# Mutating a nanobody against a response regulator

Our target is a response regulator transcription factor from a Paceibacterota bacterium.

Here is its sequence: MKKIMIIEDDKELQEMYKINFELAGYKVFQEMDGLEGISTIVDKKPDVILLDINMPNMDGFEFLKVMKNNTSINIPVIVCSDMSDKKTYDKSIEAGAISFLLKVDYSGKELVEKVDRIIKGIDL

And here is the starting nanobody, numbered sequentially along its chain: DVQLQASGGGSVQAGGSLRLSCVASQNIDSLLFMGWYRQVPGSQRERVALIYDEYIALAGSVEGRFTISRDNAKNSIYLQMNNLKPEDSAVYYCRAVLSRVYWGQGTQVTVSS

Co-folded model of the target and the binder:
Amino acid sequence: MKKIMIIEDDKELQEMYKINFELAGYKVFQEMDGLEGISTIVDKKPDVILLDINMPNMDGFEFLKVMKNNTSINIPVIVCSDMSDKKTYDKSIEAGAISFLLKVDYSGKELVEKVDRIIKGIDL
Amino acid sequence: DVQLQASGGGSVQAGGSLRLSCVASQNIDSLLFMGWYRQVPGSQRERVALIYDEYIALAGSVEGRFTISRDNAKNSIYLQMNNLKPEDSAVYYCRAVLSRVYWGQGTQVTVSS
Repeated sequence: MKKIMIIEDDKELQEMYKINFELAGYKVFQEMDGLEGISTIVDKKPDVILLDINMPNMDGFEFLKVMKNNTSINIPVIVCSDMSDKKTYDKSIEAGAISFLLKVDYSGKELVEKVDRIIKGIDL
Repeated sequence: DVQLQASGGGSVQAGGSLRLSCVASQNIDSLLFMGWYRQVPGSQRERVALIYDEYIALAGSVEGRFTISRDNAKNSIYLQMNNLKPEDSAVYYCRAVLSRVYWGQGTQVTVSS
């Protein structure tokens, strides 16, 4: 059973993601803050992280920095963001995200399919 | 290996204050992820407070009453607990993440009504 961590402060998005990933057979862990996300990652060791950028307290960029600085944690991070500008994309990839997805481009089912292909090494 | 020594627990009346300390046996002034957890007998440990660099997070039930801080020169983190309530009674554990997860032995906090 594949394990996904979803770090996102929007409760409605979290519920939609949980439903779609569970239907696809994932075990889903959820946190609404980057710092709490890191705590849960250490304990639950998910196979992939779906990360929002705009969050209170520790945002997605700071989360990526923590992951990059902590070489004992090697879990792929996929950014899923409302923001389409090149600066946000470049900053996410430079900070270590393996992929950058626009929320507007994917329904819940399409997002699960895309994430699955990314972790299988088929897509970027 | 890192050893963590938690102290500062005790008994207080509701509304009182306590300050917990956790001292690490080695230098903690790197980007060390640390926190405080608590456990009531028969329950799982619950997250109370986290600290990493300038970032902190507090459990909702303690927000506004507890403060977490770090003193790298003393290899220590602290949990200042104000306006204590009977439901705060638990064994408090400090935790650190380096190459692996480390736990201190607990320190008992008992708040009487």

Every structure, and every verdict on whether binding rises, falls or holds steady, comes from computation rather than measurement.

## 1. F33Y, Y55W and V97I

Modelled with the target, the mutant carrying F33Y, Y55W and V97I is seemingly a far weaker binder. In the starting nanobody, our first incumbent, F33 rests on target L35, I38 and S39, Y55 on target N57, M58 and E62, and V97 on target V42. Each replacement is larger, so crowding is plausible, but we have no reliable model of the complex to check.

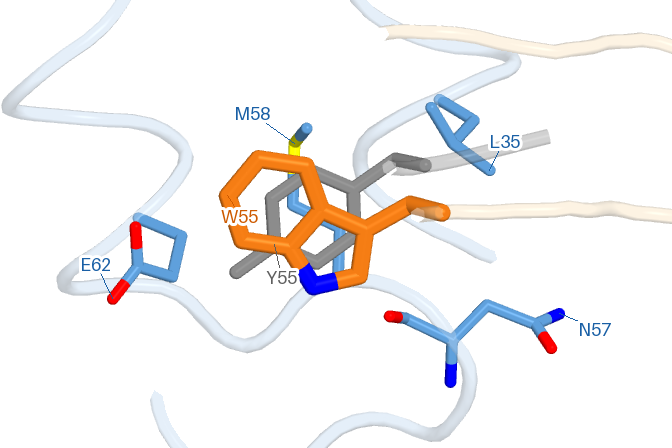
Y55W beside target L35, N57, M58 and E62, with the old side chain gray, the new one orange and target residues blue. Dashes in these pictures mark polar contacts in a single prediction; the text follows the consensus of the predictions, so the two can differ.

## 2. E54K and L98D

Should we adopt E54K and L98D, the target is predicted to be held much more tightly. Yet position 54, in CDR2, has no lasting contact before or after, and position 98, in CDR3, only grazes target N70 and S72. Binder L32 does gain packing against target I38. Swapping an acid for lysine may suit this acidic target surface, but the contacts hardly explain so large a gain. This mutant becomes the incumbent.

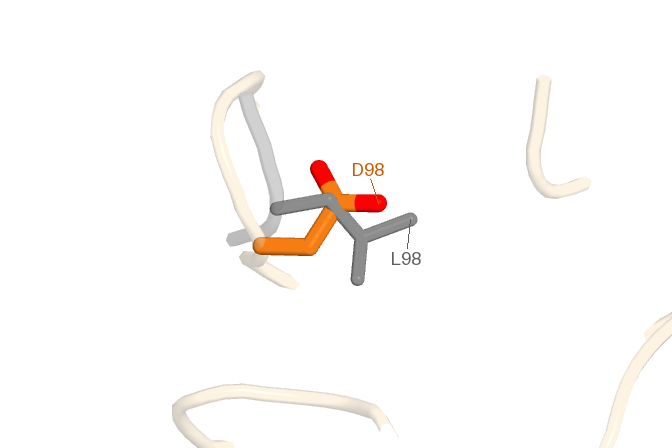
L98D, with no target residue near enough to draw.

## 3. L32I and L50R

With L32I and L50R, the nanobody probably binds far less strongly, the predictions say. The incumbent's L32 leans on target I38, and its L50 lies across target L35, E36 and S39. Arginine might look attractive near a glutamate, but it also puts a charge against a leucine. The mutant's placement is too uncertain to blame either mutation.

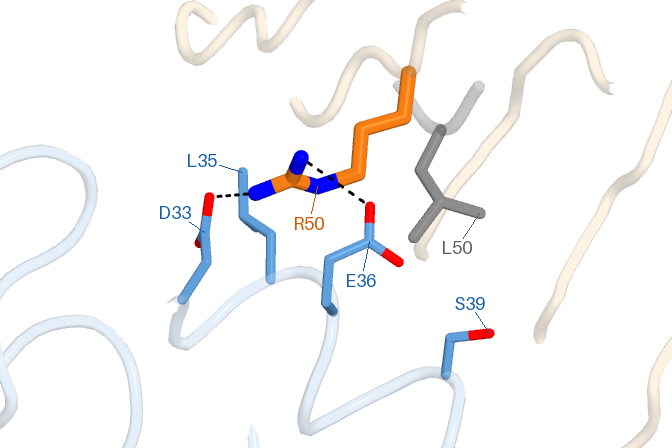
L50R with target D33, L35, E36 and S39.

## 4. L50F, Y55F and A57T

Next, L50F, Y55F and A57T: one to drop, with much worse predicted binding. Both phenylalanines keep their predecessors' partners, while T57 trades packing on target E36 for hydrogen bonds to target D33 and N57. Around them, though, contacts shift. Binder L32 reaches target V66, F33 slides from target I38 to L35, and framework Y37 loses its hydrogen bond to target S39. New hydrogen bonds, it seems, need not mean a better fit.

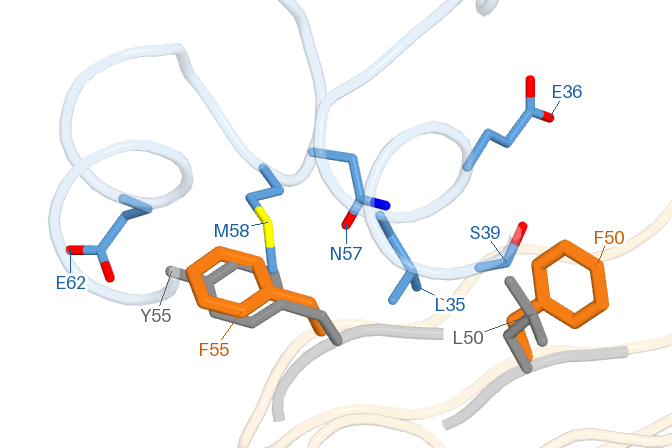
Y55F and L50F among target L35, E36, S39, N57, M58 and E62.

## 5. L32N and S99Q

Introduced into the binder, L32N and S99Q give a severely compromised predicted affinity. Position 32 loses its hydrophobic contact with target I38, and position 99 its light touch on target S72. Neither amide finds a lasting partner. Binder R95 gains a hydrogen bond to target S39, apparently too little to compensate.

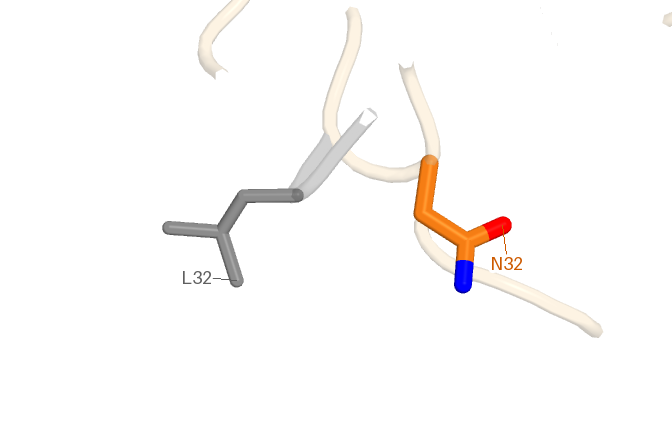
L32N, with the old binder laid onto the new pose and no target residue close enough to show.

## 6. L32V, Y52F and S99L

In predicted binding, the L32V, Y52F and S99L mutant falls far short of the incumbent. Valine shortens the side chain that reaches target I38. Phenylalanine removes the hydroxyl from a ring lying on target L35, M58 and V66, and leucine puts a greasy group near target S72. These look like modest changes, but no dependable pose emerges to show which matters.

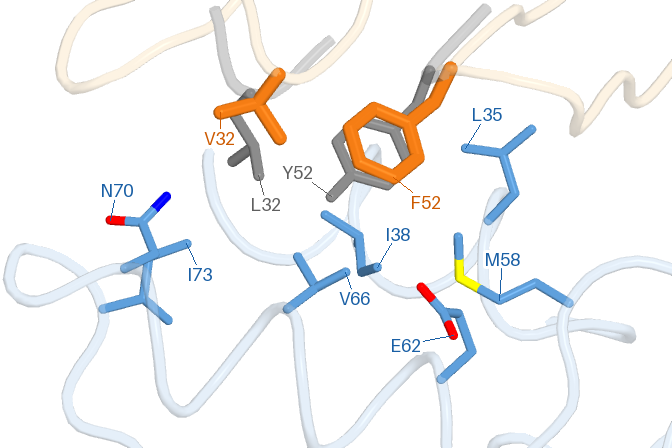
Y52F and L32V with target L35, I38, M58, E62, V66, N70 and I73.

## 7. Y52T and Y55N

The Y52T and Y55N mutant, modelled in the complex, looks like a much weaker binder. Between them, the incumbent's two CDR2 tyrosines cover target L35, N57, M58, E62 and V66. Small polar replacements may leave too much of that patch bare, although without a trustworthy pose this is only an inference.

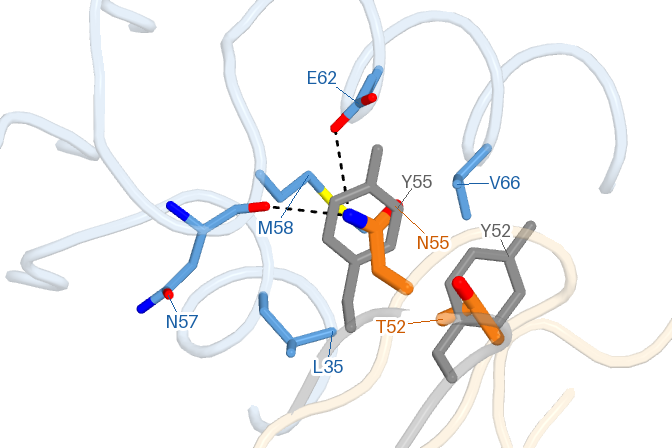
Y55N and Y52T near target L35, N57, M58, E62 and V66.

## 8. F33Q, I56P and V101N

If we take F33Q, I56P and V101N, we expect the target to be held far more weakly. Locally, little looks amiss. Q33 keeps the packing on target I38 and S39 and hydrogen-bonds to the target L35 backbone, P56 retains the backbone bond to target N57, and N101 merely brushes target V42 and D43. But binder R47 loses its salt bridge to target E36, A57 leaves that same glutamate, and L50 leaves target S39. The cost may lie there.

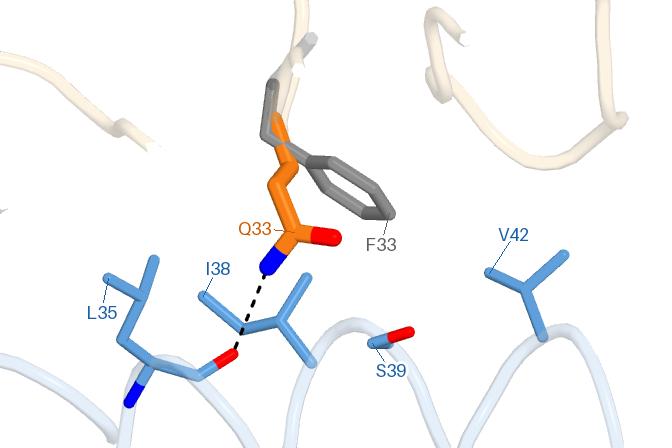
F33Q beside target L35, I38, S39 and V42.

## 9. Y52G and Y55R

The Y52G and Y55R mutant probably binds much less strongly, going by the model. Glycine gives up target M58 and V66 and scarcely reaches L35. Arginine abandons target N57, M58 and E62 to lie against D59. Binder I56 also loses its backbone bond to target N57, and L50 its contact with target S39, suggesting a loop that no longer sits properly.

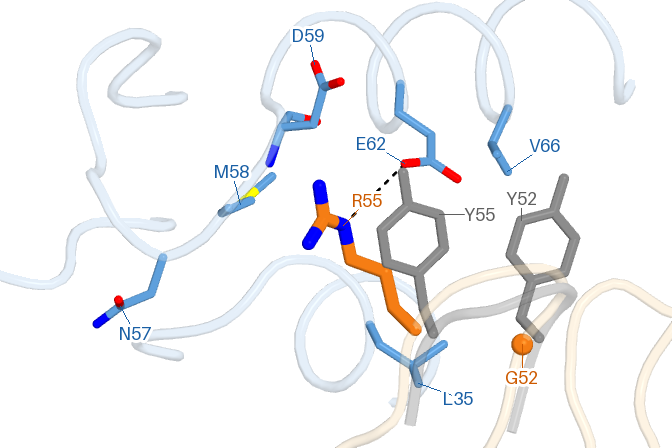
Y55R and Y52G with target L35, N57, M58, D59, E62 and V66.

## 10. Y55G and I56E

Now Y55G and I56E: we drop this pair, since predicted binding is far worse. Glycine removes the ring that covers target N57, M58 and E62. Position 56 bonds to target N57 through its backbone, which glutamate could still do, but it adds negative charge near an acidic surface. Either could hurt, and the model cannot settle on an arrangement.

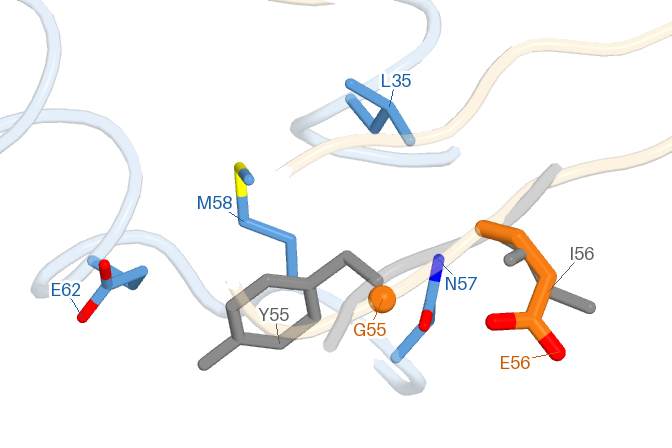
Y55G and I56E, laid onto the earlier design's pose, near target L35, N57, M58 and E62.

## 11. F33V and I56T

Put into the binder, F33V and I56T leave the predicted affinity about the same. Valine still packs on target I38 and S39 and adds L35, so an aromatic ring seems dispensable here. Threonine keeps the backbone bond to target N57. Elsewhere, gains and losses appear to balance: binder R95 bonds to the backbone of target S39, for instance, while Y37 lets go of that serine. We keep the incumbent.

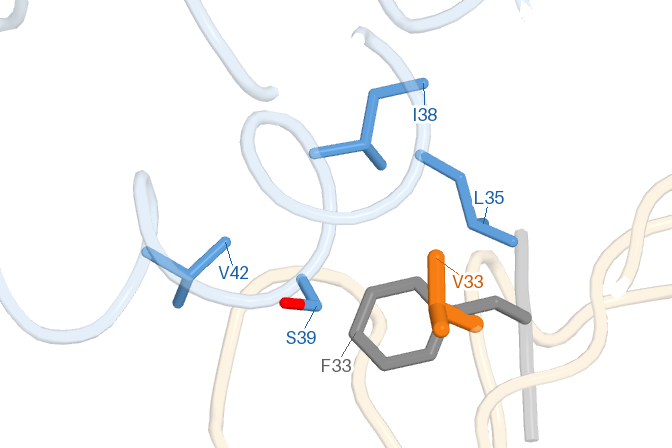
F33V against target L35, I38, S39 and V42.

## 12. L32A and Y52W

The L32A and Y52W mutant badly underperforms the incumbent in predicted binding. Alanine may be too short to reach target I38, and tryptophan too broad for tyrosine's place on target L35, M58 and V66. With no credible pose, we cannot separate the two possibilities.

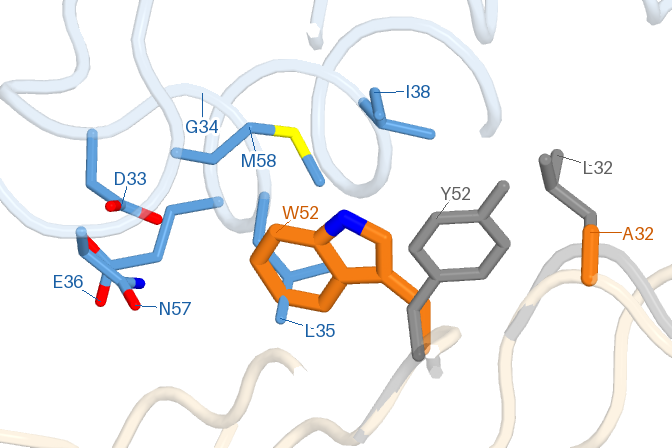
Y52W and L32A, laid onto the earlier design's pose, with target residues including L35, I38, N57 and M58.

## 13. L32I, A57P and L58H

Modelled against the target, the mutant with L32I, A57P and L58H appears to be a far weaker binder. In the incumbent, L32 meets target I38, A57 rests on target E36, and L58 just skims that glutamate. Isoleucine branches closer to the backbone, proline constrains the loop, and histidine adds polarity. Any might disturb the fit, but the new contacts are too uncertain to read.

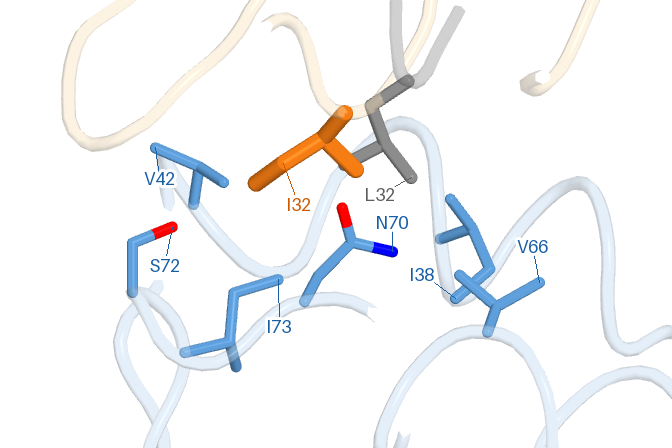
L32I among target I38, V42, V66, N70, S72 and I73.

## 14. Y52N, Y55H and I56R

Should Y52N, Y55H and I56R go in, the target is expected to be held more tightly. N52 keeps only target L35, H55 stays on target N57 and M58, and R56 preserves the backbone bond to N57. Meanwhile binder K54 forms a salt bridge with target E62, though it also nears the like charge of target K65.

So the tyrosines are replaceable after all. Unlike our earlier attempts to shrink both, this one keeps a ring at 55 and adds a positive charge at 56. Either may help, but neither is tested alone. All three mutations go into the new incumbent.

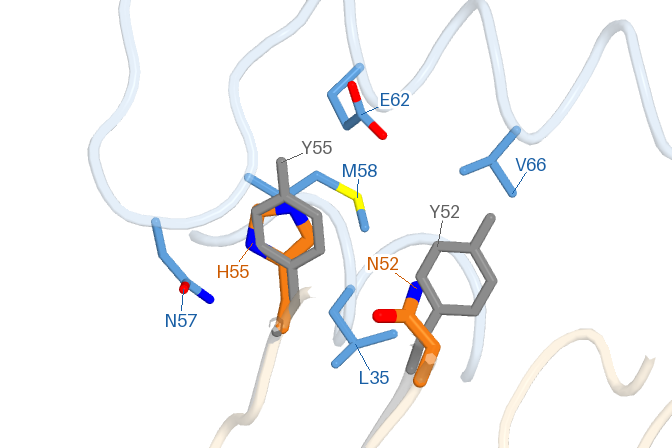
Y55H and Y52N beside target L35, N57, M58, E62 and V66.

## 15. L50W, I51F and S99N

By prediction, the L50W, I51F and S99N mutant probably binds far less strongly. Tryptophan must fit where leucine meets target L35, E36 and S39, while the incumbent's I51 and S99 only graze target L35 and S72, respectively. We get no convincing pose, but this is another large loss involving a bigger residue at 50, which hints at limited room.

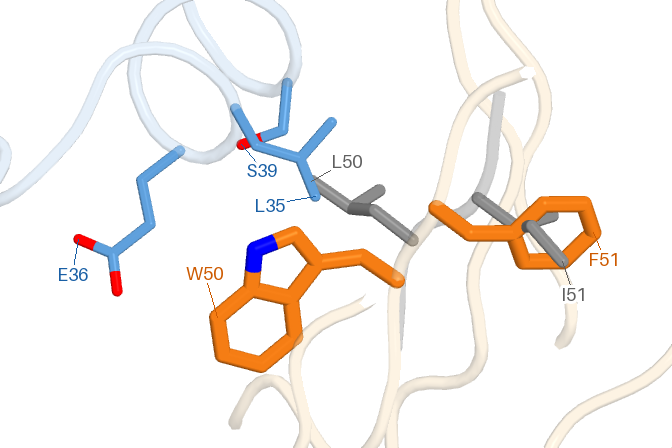
L50W and I51F near target L35, E36 and S39.

## 16. F33V and A57K

Then F33V with A57K: a keeper, predicted to bind better. Valine maintains the packing on target I38 and S39. Where alanine simply touches target E36, lysine also forms salt bridges with target D33 and E36. Binder H55 gains hydrogen bonds to target N57 and E62, though framework Y37 and R47 lose theirs to target S39 and T40, respectively. Since F33V was part of a neutral pair earlier, lysine is the likelier contributor, but the backgrounds differ. Both mutations join the incumbent.

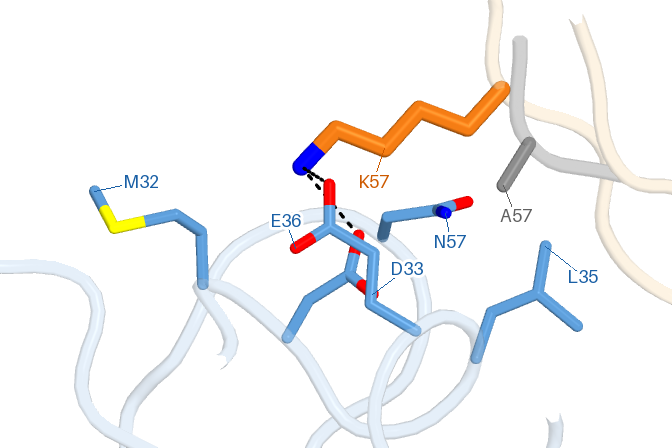
A57K with target M32, D33, L35, E36 and N57.

## 17. L32N and S99D

Introduced together, L32N and S99D roughly conserve the predicted affinity. N32 gives up target I38, but packs on target V66 and hydrogen-bonds to N70. D99 goes from a glancing contact to hydrogen-bonding with target S72 and packing on S72 and I73. Unlike in mutant 5, both polar residues find partners, which may offset the lost leucine. The incumbent stays.

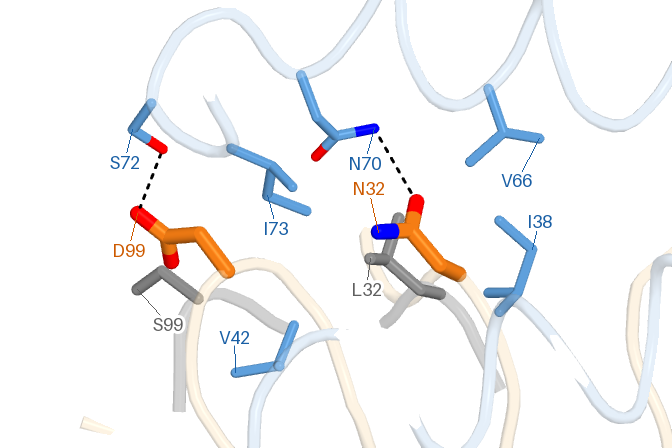
L32N and S99D with target I38, V42, V66, N70, S72 and I73.

## 18. L32W and V33W

The predicted binding of the L32W and V33W mutant trails far behind the incumbent's. Its L32 and V33 forerunners sit on target I38, reaching N70 and S39, respectively. Adjacent tryptophans may be too bulky against this helix, though we have no secure pose to confirm a clash.

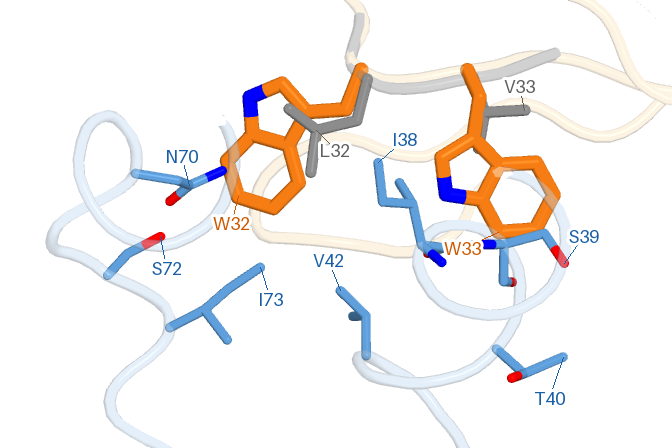
L32W and V33W, laid onto the earlier design's pose, with target residues including I38, S39, V42 and N70.

## What this target wants

Our best design is mutant 16, carrying F33V, Y52N, E54K, Y55H, I56R, A57K and L98D. Its interface is confidently modelled, and it is predicted to bind far better than the starting nanobody.

Here is its sequence: DVQLQASGGGSVQAGGSLRLSCVASQNIDSLLVMGWYRQVPGSQRERVALINDKHRKLAGSVEGRFTISRDNAKNSIYLQMNNLKPEDSAVYYCRAVDSRVYWGQGTQVTVSS

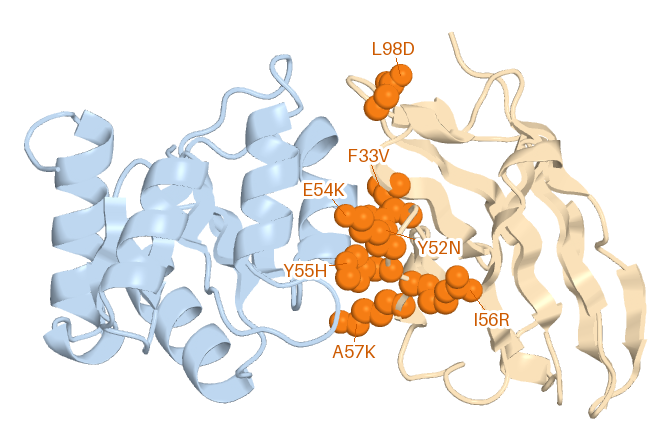
The whole final complex, with the target pale blue, the binder pale orange and side chains that differ from the start as orange spheres.

The predictions favor moderately sized hydrophobic side chains along the target helix running through L35, I38, S39 and V42. The binder supplies L32, V33, L50, V97 and V101, with phenylalanine also workable at 33 and N52 adding contact on target L35.

Around that strip, they favor positive charges facing the target's acids: binder R47 with target E31 and E36, K57 with target D33 and E36, and R95 with target D43. At binder position 55, they favor a ring on target M58, with histidine also hydrogen-bonding to target N57 and E62. K54, R56 and D98 are worth retaining, although their individual contributions are unresolved.

As for what to avoid, the predictions count against enlarging binder L50, putting tryptophan at 32, 33, 52 or 55, cutting 52 or 55 down to glycine, and introducing polar residues that find no partner. Because the mutations all come in groups, these warnings apply most firmly to the combinations we have seen.